The target is an SRPBCC domain-containing protein from Gammaproteobacteria.

Target sequence: MPSLNKPTLLLFALLCLNPVSANARVLEQSAAGFVIEIAAEADQPVAASYQQFLRVGEWWDGQHSWFGNADNFYIEPRAGGCFCEVDGDQQVQHMRVVYVEPNKEIRMLGGLGPLQMMAVHGAMSWTFTSGQDGQTLILHRYAVSGYHKDGLDKLAAIVDQVQSAQVERLVHRLANTSLKQADQ

Starting nanobody, numbered sequentially along the chain: EVQLVESGGGLVEAGGSLRLSCVASGLTFSRRPMAWFRQVPGQEREFVSHISADGSYTYYADSVKGRFTISRDNAKNAMYLQMNELKPDDTAVYYCAAGRYSWALPVLSDEYSFWGQGTQVTVSS

Computed backbone of the complex, before any changes:
Amino acid sequence: MPSLNKPTLLLFALLCLNPVSANARVLEQSAAGFVIEIAAEADQPVAASYQQFLRVGEWWDGQHSWFGNADNFYIEPRAGGCFCEVDGDQQVQHMRVVYVEPNKEIRMLGGLGPLQMMAVHGAMSWTFTSGQDGQTLILHRYAVSGYHKDGLDKLAAIVDQVQSAQVERLVHRLANTSLKQADQ
Amino acid sequence: EVQLVESGGGLVEAGGSLRLSCVASGLTFSRRPMAWFRQVPGQEREFVSHISADGSYTYYADSVKGRFTISRDNAKNAMYLQMNELKPDDTAVYYCAAGRYSWALPVLSDEYSFWGQGTQVTVSS
Repeated sequence: MPSLNKPTLLLFALLCLNPVSANARVLEQSAAGFVIEIAAEADQPVAASYQQFLRVGEWWDGQHSWFGNADNFYIEPRAGGCFCEVDGDQQVQHMRVVYVEPNKEIRMLGGLGPLQMMAVHGAMSWTFTSGQDGQTLILHRYAVSGYHKDGLDKLAAIVDQVQSAQVERLVHRLANTSLKQADQ
Repeated sequence: EVQLVESGGGLVEAGGSLRLSCVASGLTFSRRPMAWFRQVPGQEREFVSHISADGSYTYYADSVKGRFTISRDNAKNAMYLQMNELKPDDTAVYYCAAGRYSWALPVLSDEYSFWGQGTQVTVSS
């Protein structure tokens, strides 16, 4: 078995190094709001990573939903489009898409999920850039501002944790597709 | 009609243990995140613990981490709180709560639409 041509061992080592976790951080927080940023690497080119991001129902955790099923989620990648969840007659717009540069960036406004019922504004971005090895560098930011009687800073860590879990699911999905293709 | 019924409260000496139960009816229990809150008279309700609808996510207040364990049995429509190493500061009425949607922000009481009547826990020194 050639040492350089032990692709199973190399692929397992690359998988462990590349898609281990998103690097998440609360950049700012106060009673009036917070900013989180999550950086991750995905083992796919930007075009594939962006298209998989848009198929949100394939990777979003249904436990972080209003209606309990990830298949209910969709993204319309256009200004004025919806990041929405629909189950029969029940529907929610989680965020409004306000900017799209295909394969590069999508921006959304709103209070995602439970934040929607609060007196807050939110601004979210997802950026996709090529790394030197043909992978995708994903940067996810979410800024929330407004009012809550107990202060918005108490929510920052929970929102960071939930958003980090979603980014990890996207990265894991992309890494599994890469490993499957490499093993064939 | 939705009902959440707590049981298992009582008097216990400091350092002791209690197990609270909450049995739900009138809702689809397996689709609801669940929580425990507690209240001392004259104070606001305090978050204790939260468990997601399928049990895969749990959250604890800092004051109870490592001592309390939340669990659920969706086949029995029941949620539990195992309370170990009890302290006098744990004395309160403990409430079972259920979310309106499949997800609720754990620490916020306004995220829970259904509440039990409460069970008294008293920890003596």

All structures here are computed, and every verdict on binding is a prediction from a modelled interface, not a measurement.

The first design combines Y57H, W103M and P106V. In the starting nanobody, the current lead, Y57 hydrogen-bonds to target D61 and rests on H64, W103 contacts target H64, S65, P114 and V162, and P106 meets target I158. Against the lead, this design likely loses heavily on binding. No reliable pose emerges, so the responsible swap is unclear.

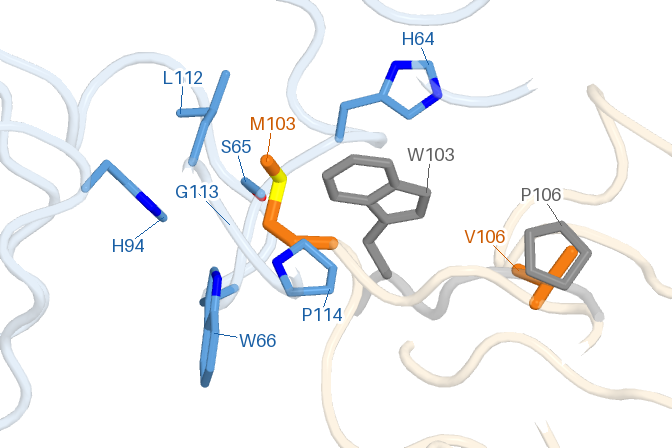
W103M and P106V laid onto the earlier pose near target H64, W66 and P114, with old side chains gray, new ones orange and target residues blue. Only one of the repeated predictions is pictured each time, with dashes for its possible hydrogen bonds; a bond that most other predictions lack is treated as absent in the text.

L105R and P106L alter CDR3 residues lying against target P114 and I158, respectively. The pair likely disfavors complex formation strongly. The model cannot place the nanobody with confidence; a charge on this nonpolar surface may be costly, as may losing proline's rigidity.

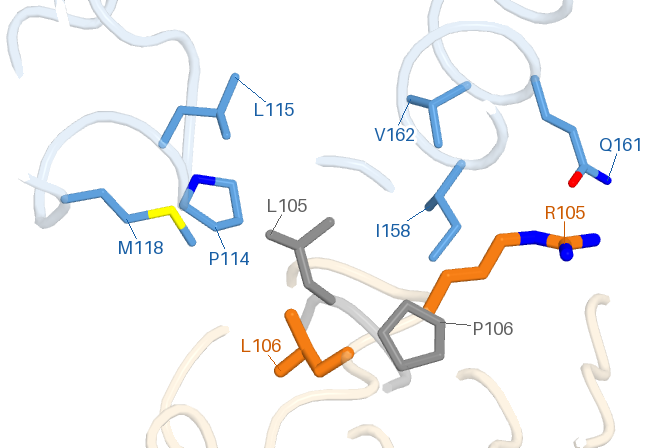
L105R and P106L laid onto the earlier pose near target P114, L115 and I158.

S102K and L108I replace a serine whose backbone hydrogen-bonds to that of target W66, and a leucine touching target L155. Their predicted effect is to reduce binding sharply. With the pose uncertain, either the added charge or isoleucine's different branching could be responsible.

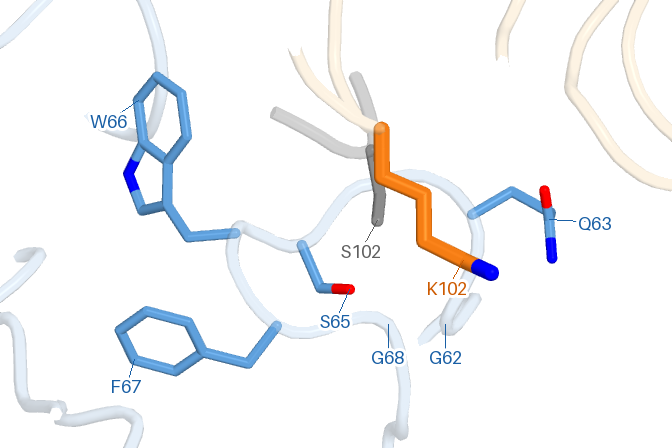
S102K beside target Q63, S65 and W66.

Y59R, S102H and P106T change residues that meet target Q161, W66 and I158, respectively. This design likely ties on binding, so the lead stays. R59 contacts target I158 and hydrogen-bonds to Q161, H102 trades the backbone bond for contact with target Q63 and G68, and T106 shifts to target L155. The binder also gains contacts with target W66 and H148. Gains and losses may cancel.

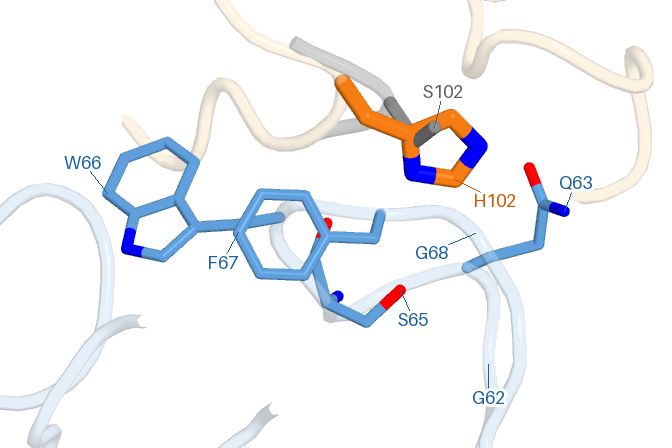
S102H beside target Q63, W66 and G68.

W103T and E111V replace the tryptophan spanning target H64, P114 and V162, and a glutamate that only grazes target P114 and M118. They likely disfavor complex formation. No dependable pose results, but threonine plausibly covers too little of the tryptophan's surface.

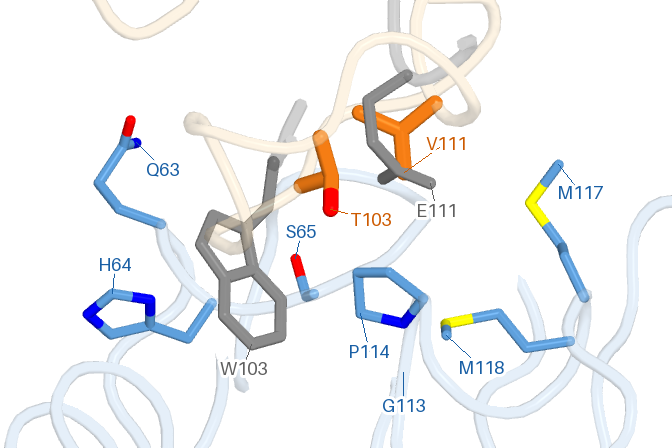
W103T and E111V near target H64, P114 and M118.

S102D, L105Y and L108I alter the residues at target W66, P114 and L155, respectively. Their modelled effect is weaker binding, with no settled pose. Both designs carrying L108I also put a charge at binder position 102, so those effects cannot be separated, and tyrosine may be too bulky at 105.

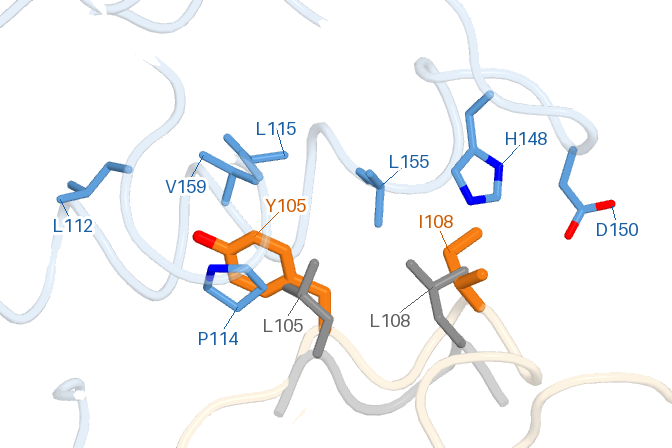
L105Y and L108I near target P114, H148 and L155.

In CDR2, A53S changes a residue that brushes target Q63, and Y57S removes the ring that bonds to target D61 and leans on H64. The pair likely loses to the current lead on binding. The pose is unresolved, though the missing ring is a plausible cause.

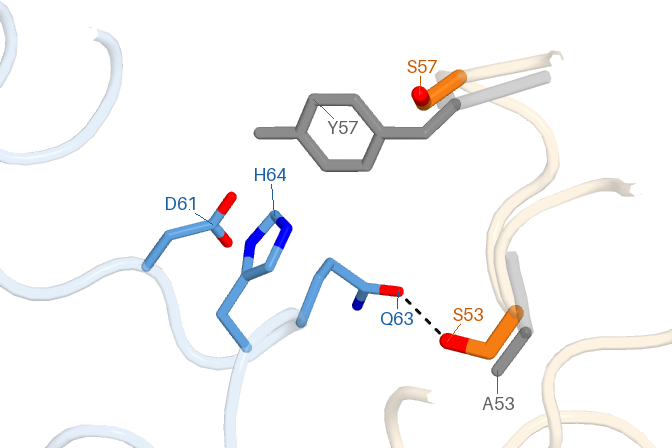
Y57S and A53S near target D61, Q63 and H64.

Y101V and W103F shrink two aromatic residues, one against target W66 and the other across target H64, P114 and V162. They likely disfavor complex formation, and the placement is uncertain. Keeping a ring at binder position 103 may be insufficient, though the lost tyrosine could equally explain the result.

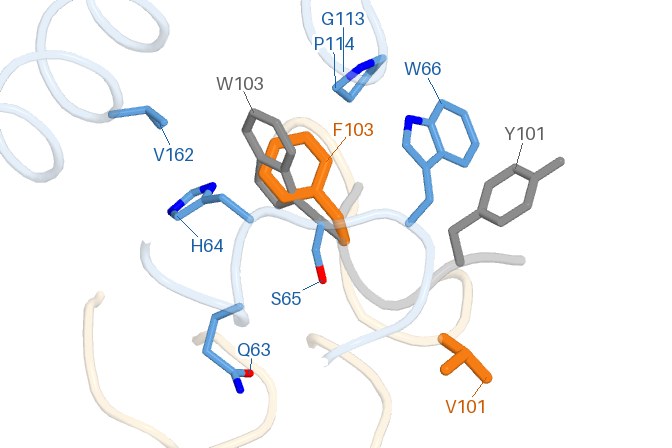
W103F and Y101V near target H64, W66 and P114.

Y57R and L108N put polar side chains in place of the tyrosine at target D61 and H64 and the leucine at target L155. They are expected to reduce binding greatly. No trustworthy pose supports a salt bridge to D61, and both sites may prefer nonpolar contact.

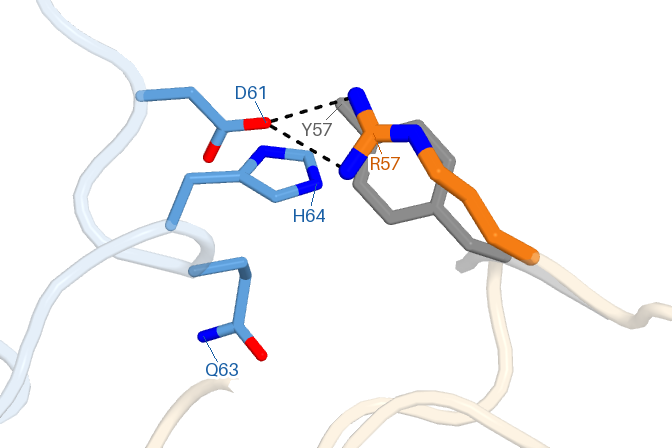
Y57R beside target D61, Q63 and H64.

W103S and L108H replace the tryptophan between target H64 and P114 and the leucine on target L155. Against the current lead, they likely lose by a wide margin on binding. The model offers no firm pose; stripping hydrophobic surface from two sites is a reasonable explanation.

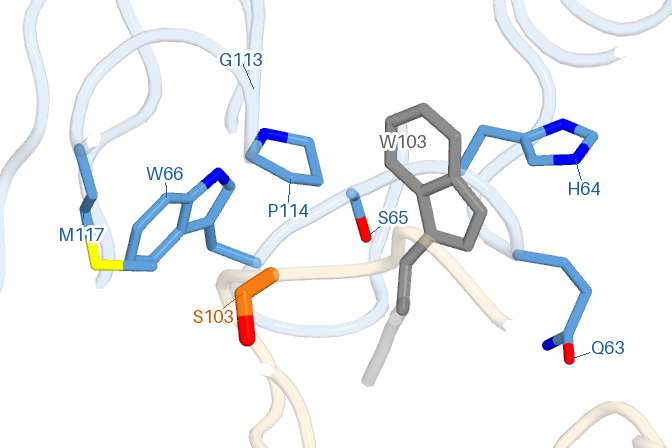
W103S laid onto the earlier pose near target H64, S65 and P114.

A104P changes an alanine with no steady target contact, and L105I reshapes the leucine on target P114. The pair likely favors complex formation, and this design becomes the current lead. P104 only skims target P114, while I105 keeps that contact and adds target L155. Proline may stiffen the loop and isoleucine may fit better, but neither is tested alone.

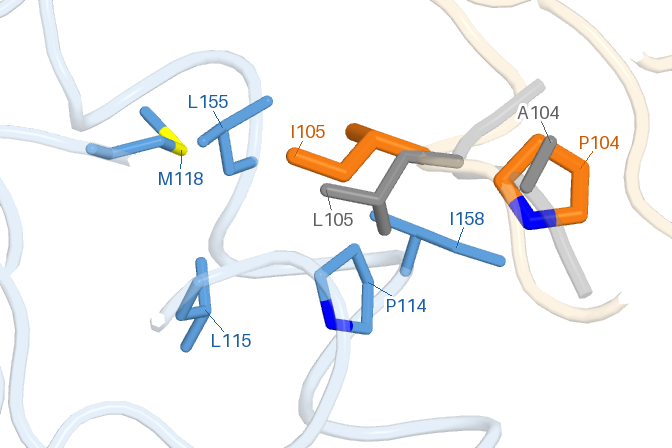
L105I and A104P near target P114, L115 and L155.

D54N and Y59K alter an aspartate that contacts target Q63, partly through a backbone hydrogen bond, and a tyrosine now resting on target I158 and Q161. They are predicted to reduce binding severely, with no credible pose. Since an earlier design with arginine at binder position 59 tied, positive charge alone is an unconvincing explanation.

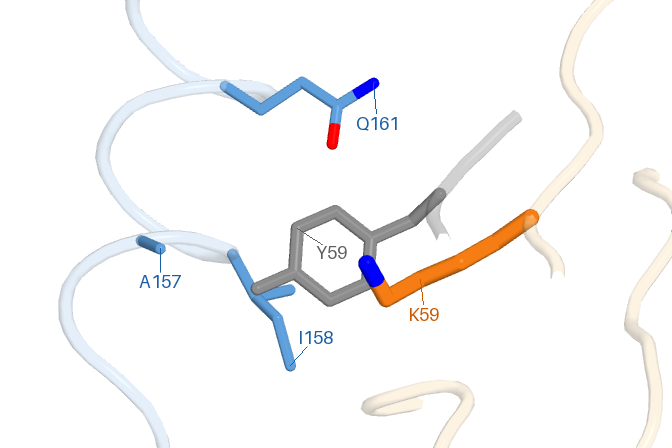
Y59K beside target A157, I158 and Q161.

Y57F, Y59I and V107I change residues that, in the current lead, touch target H64, target I158 and Q161, and target K154, respectively. This design likely wins on binding and takes the lead with all three swaps. F57 adds target V162 and A165, I59 keeps only target I158, and I107 reaches target K154, L155 and I158. Broader nonpolar contact along this helix probably helps. The bond from binder Y57 to target D61 was already absent, so its hydroxyl may have been dispensable.

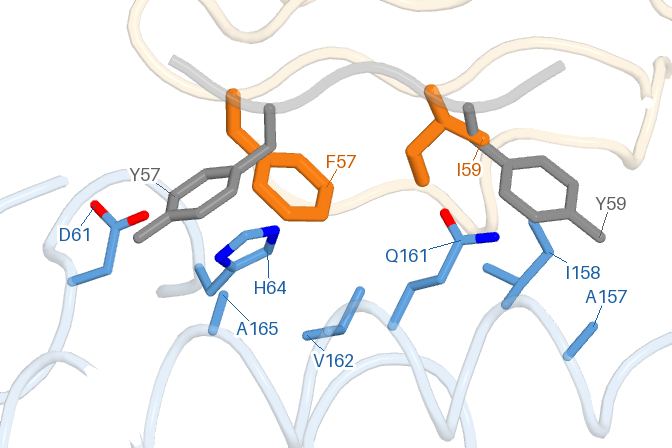
Y57F and Y59I near target H64, I158, Q161 and V162.

S102D, P106I and L108V replace a serine now bonded to the backbone of target S65 and W66, the proline on target I158, and a leucine contacting target H148, K154 and L155. They likely disfavor complex formation strongly. Without a convincing pose the cause is open, although charge at binder position 102 and replacement of L108 have both accompanied earlier losses.

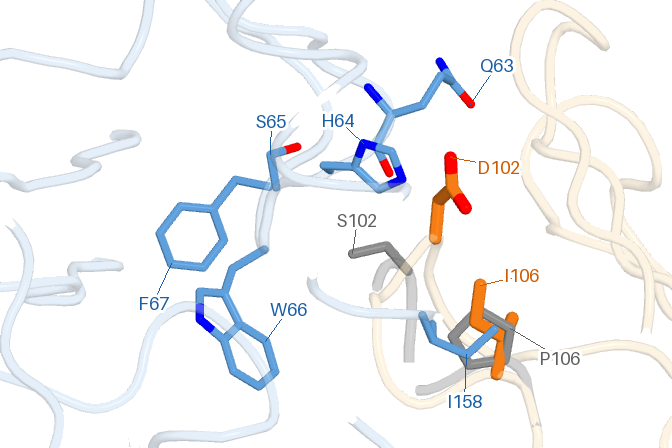
S102D and P106I near target S65, W66 and I158.

S56L enlarges a residue at the fringe of target Q63, while W103T removes a ring now surrounded by target W60, H64, S65, H94, L112, G113 and P114. The expected effect is much weaker binding. No pose is secure, but threonine would probably leave this pocket largely empty.

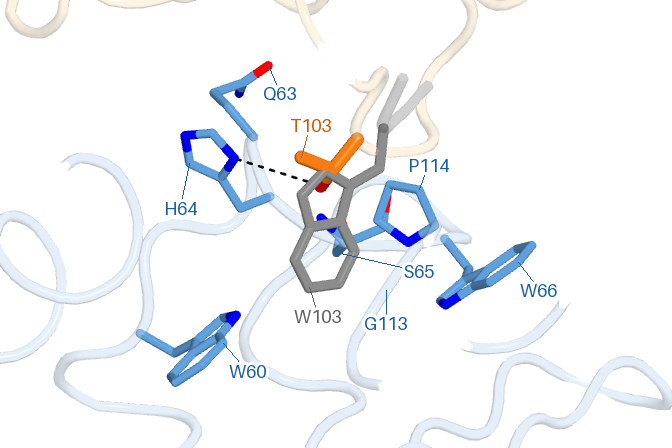
W103T near target W60, H64 and P114.

I59Y restores tyrosine where isoleucine touches target I158, and S102L replaces the serine bonded to the backbone of target S65 and W66. The pair likely wins on binding and becomes the current lead. Y59 regains target Q161, and L102 rests on target Q63 without the serine's bonds. Binder F57 gains target I158 and Q161, and the backbone of binder T58 bonds to Q161. Closer seating of CDR2 may outweigh the lost bonds, though neither swap is isolated.

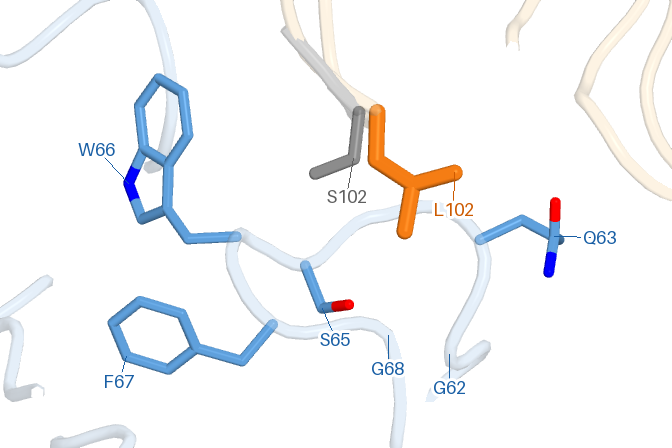
S102L beside target Q63, S65 and W66.

This design is the best overall, with a confidently modelled interface and predicted binding far above that of the start. It carries Y57F, S102L, A104P, L105I and V107I.

Final sequence: EVQLVESGGGLVEAGGSLRLSCVASGLTFSRRPMAWFRQVPGQEREFVSHISADGSFTYYADSVKGRFTISRDNAKNAMYLQMNELKPDDTAVYYCAAGRYLWPIPILSDEYSFWGQGTQVTVSS

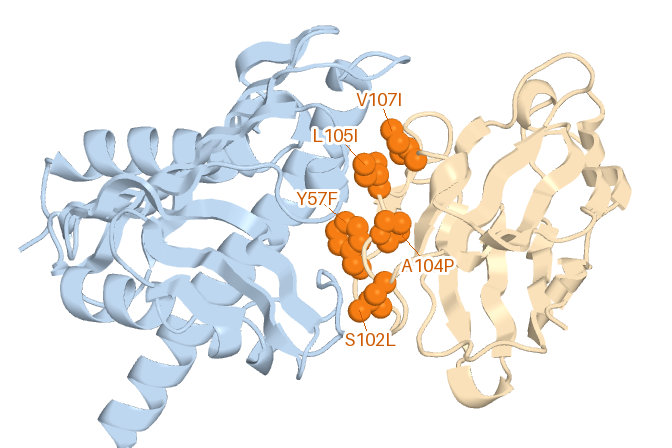
The final complex, with the target pale blue, the binder pale orange and side chains differing from the start as orange spheres.

The predictions favor a largely hydrophobic binder anchored by W103 in the pocket lined by target H64, H94, L112 and P114. Every design replacing that tryptophan or binder L108, which meets target H148 and L155, fares worse. Binder I105, P106 and I107 supply compact nonpolar contacts to target P114, I158 and L155, with P104 possibly steadying the loop. Aromatic rings suit binder positions 57 and 59, along target I158 and Q161, and position 101, against target W66 and M117. Target Q63 takes backbone hydrogen bonds from binder A53 and D54 and contact from an uncharged residue, here leucine, at 102.

The predictions argue against shrinking W103, replacing L108, putting polar residues in place of the ring at 57, charging 102 or 105, and using larger aliphatic residues at 106. Because every design changes several residues, these preferences remain inferences from combinations.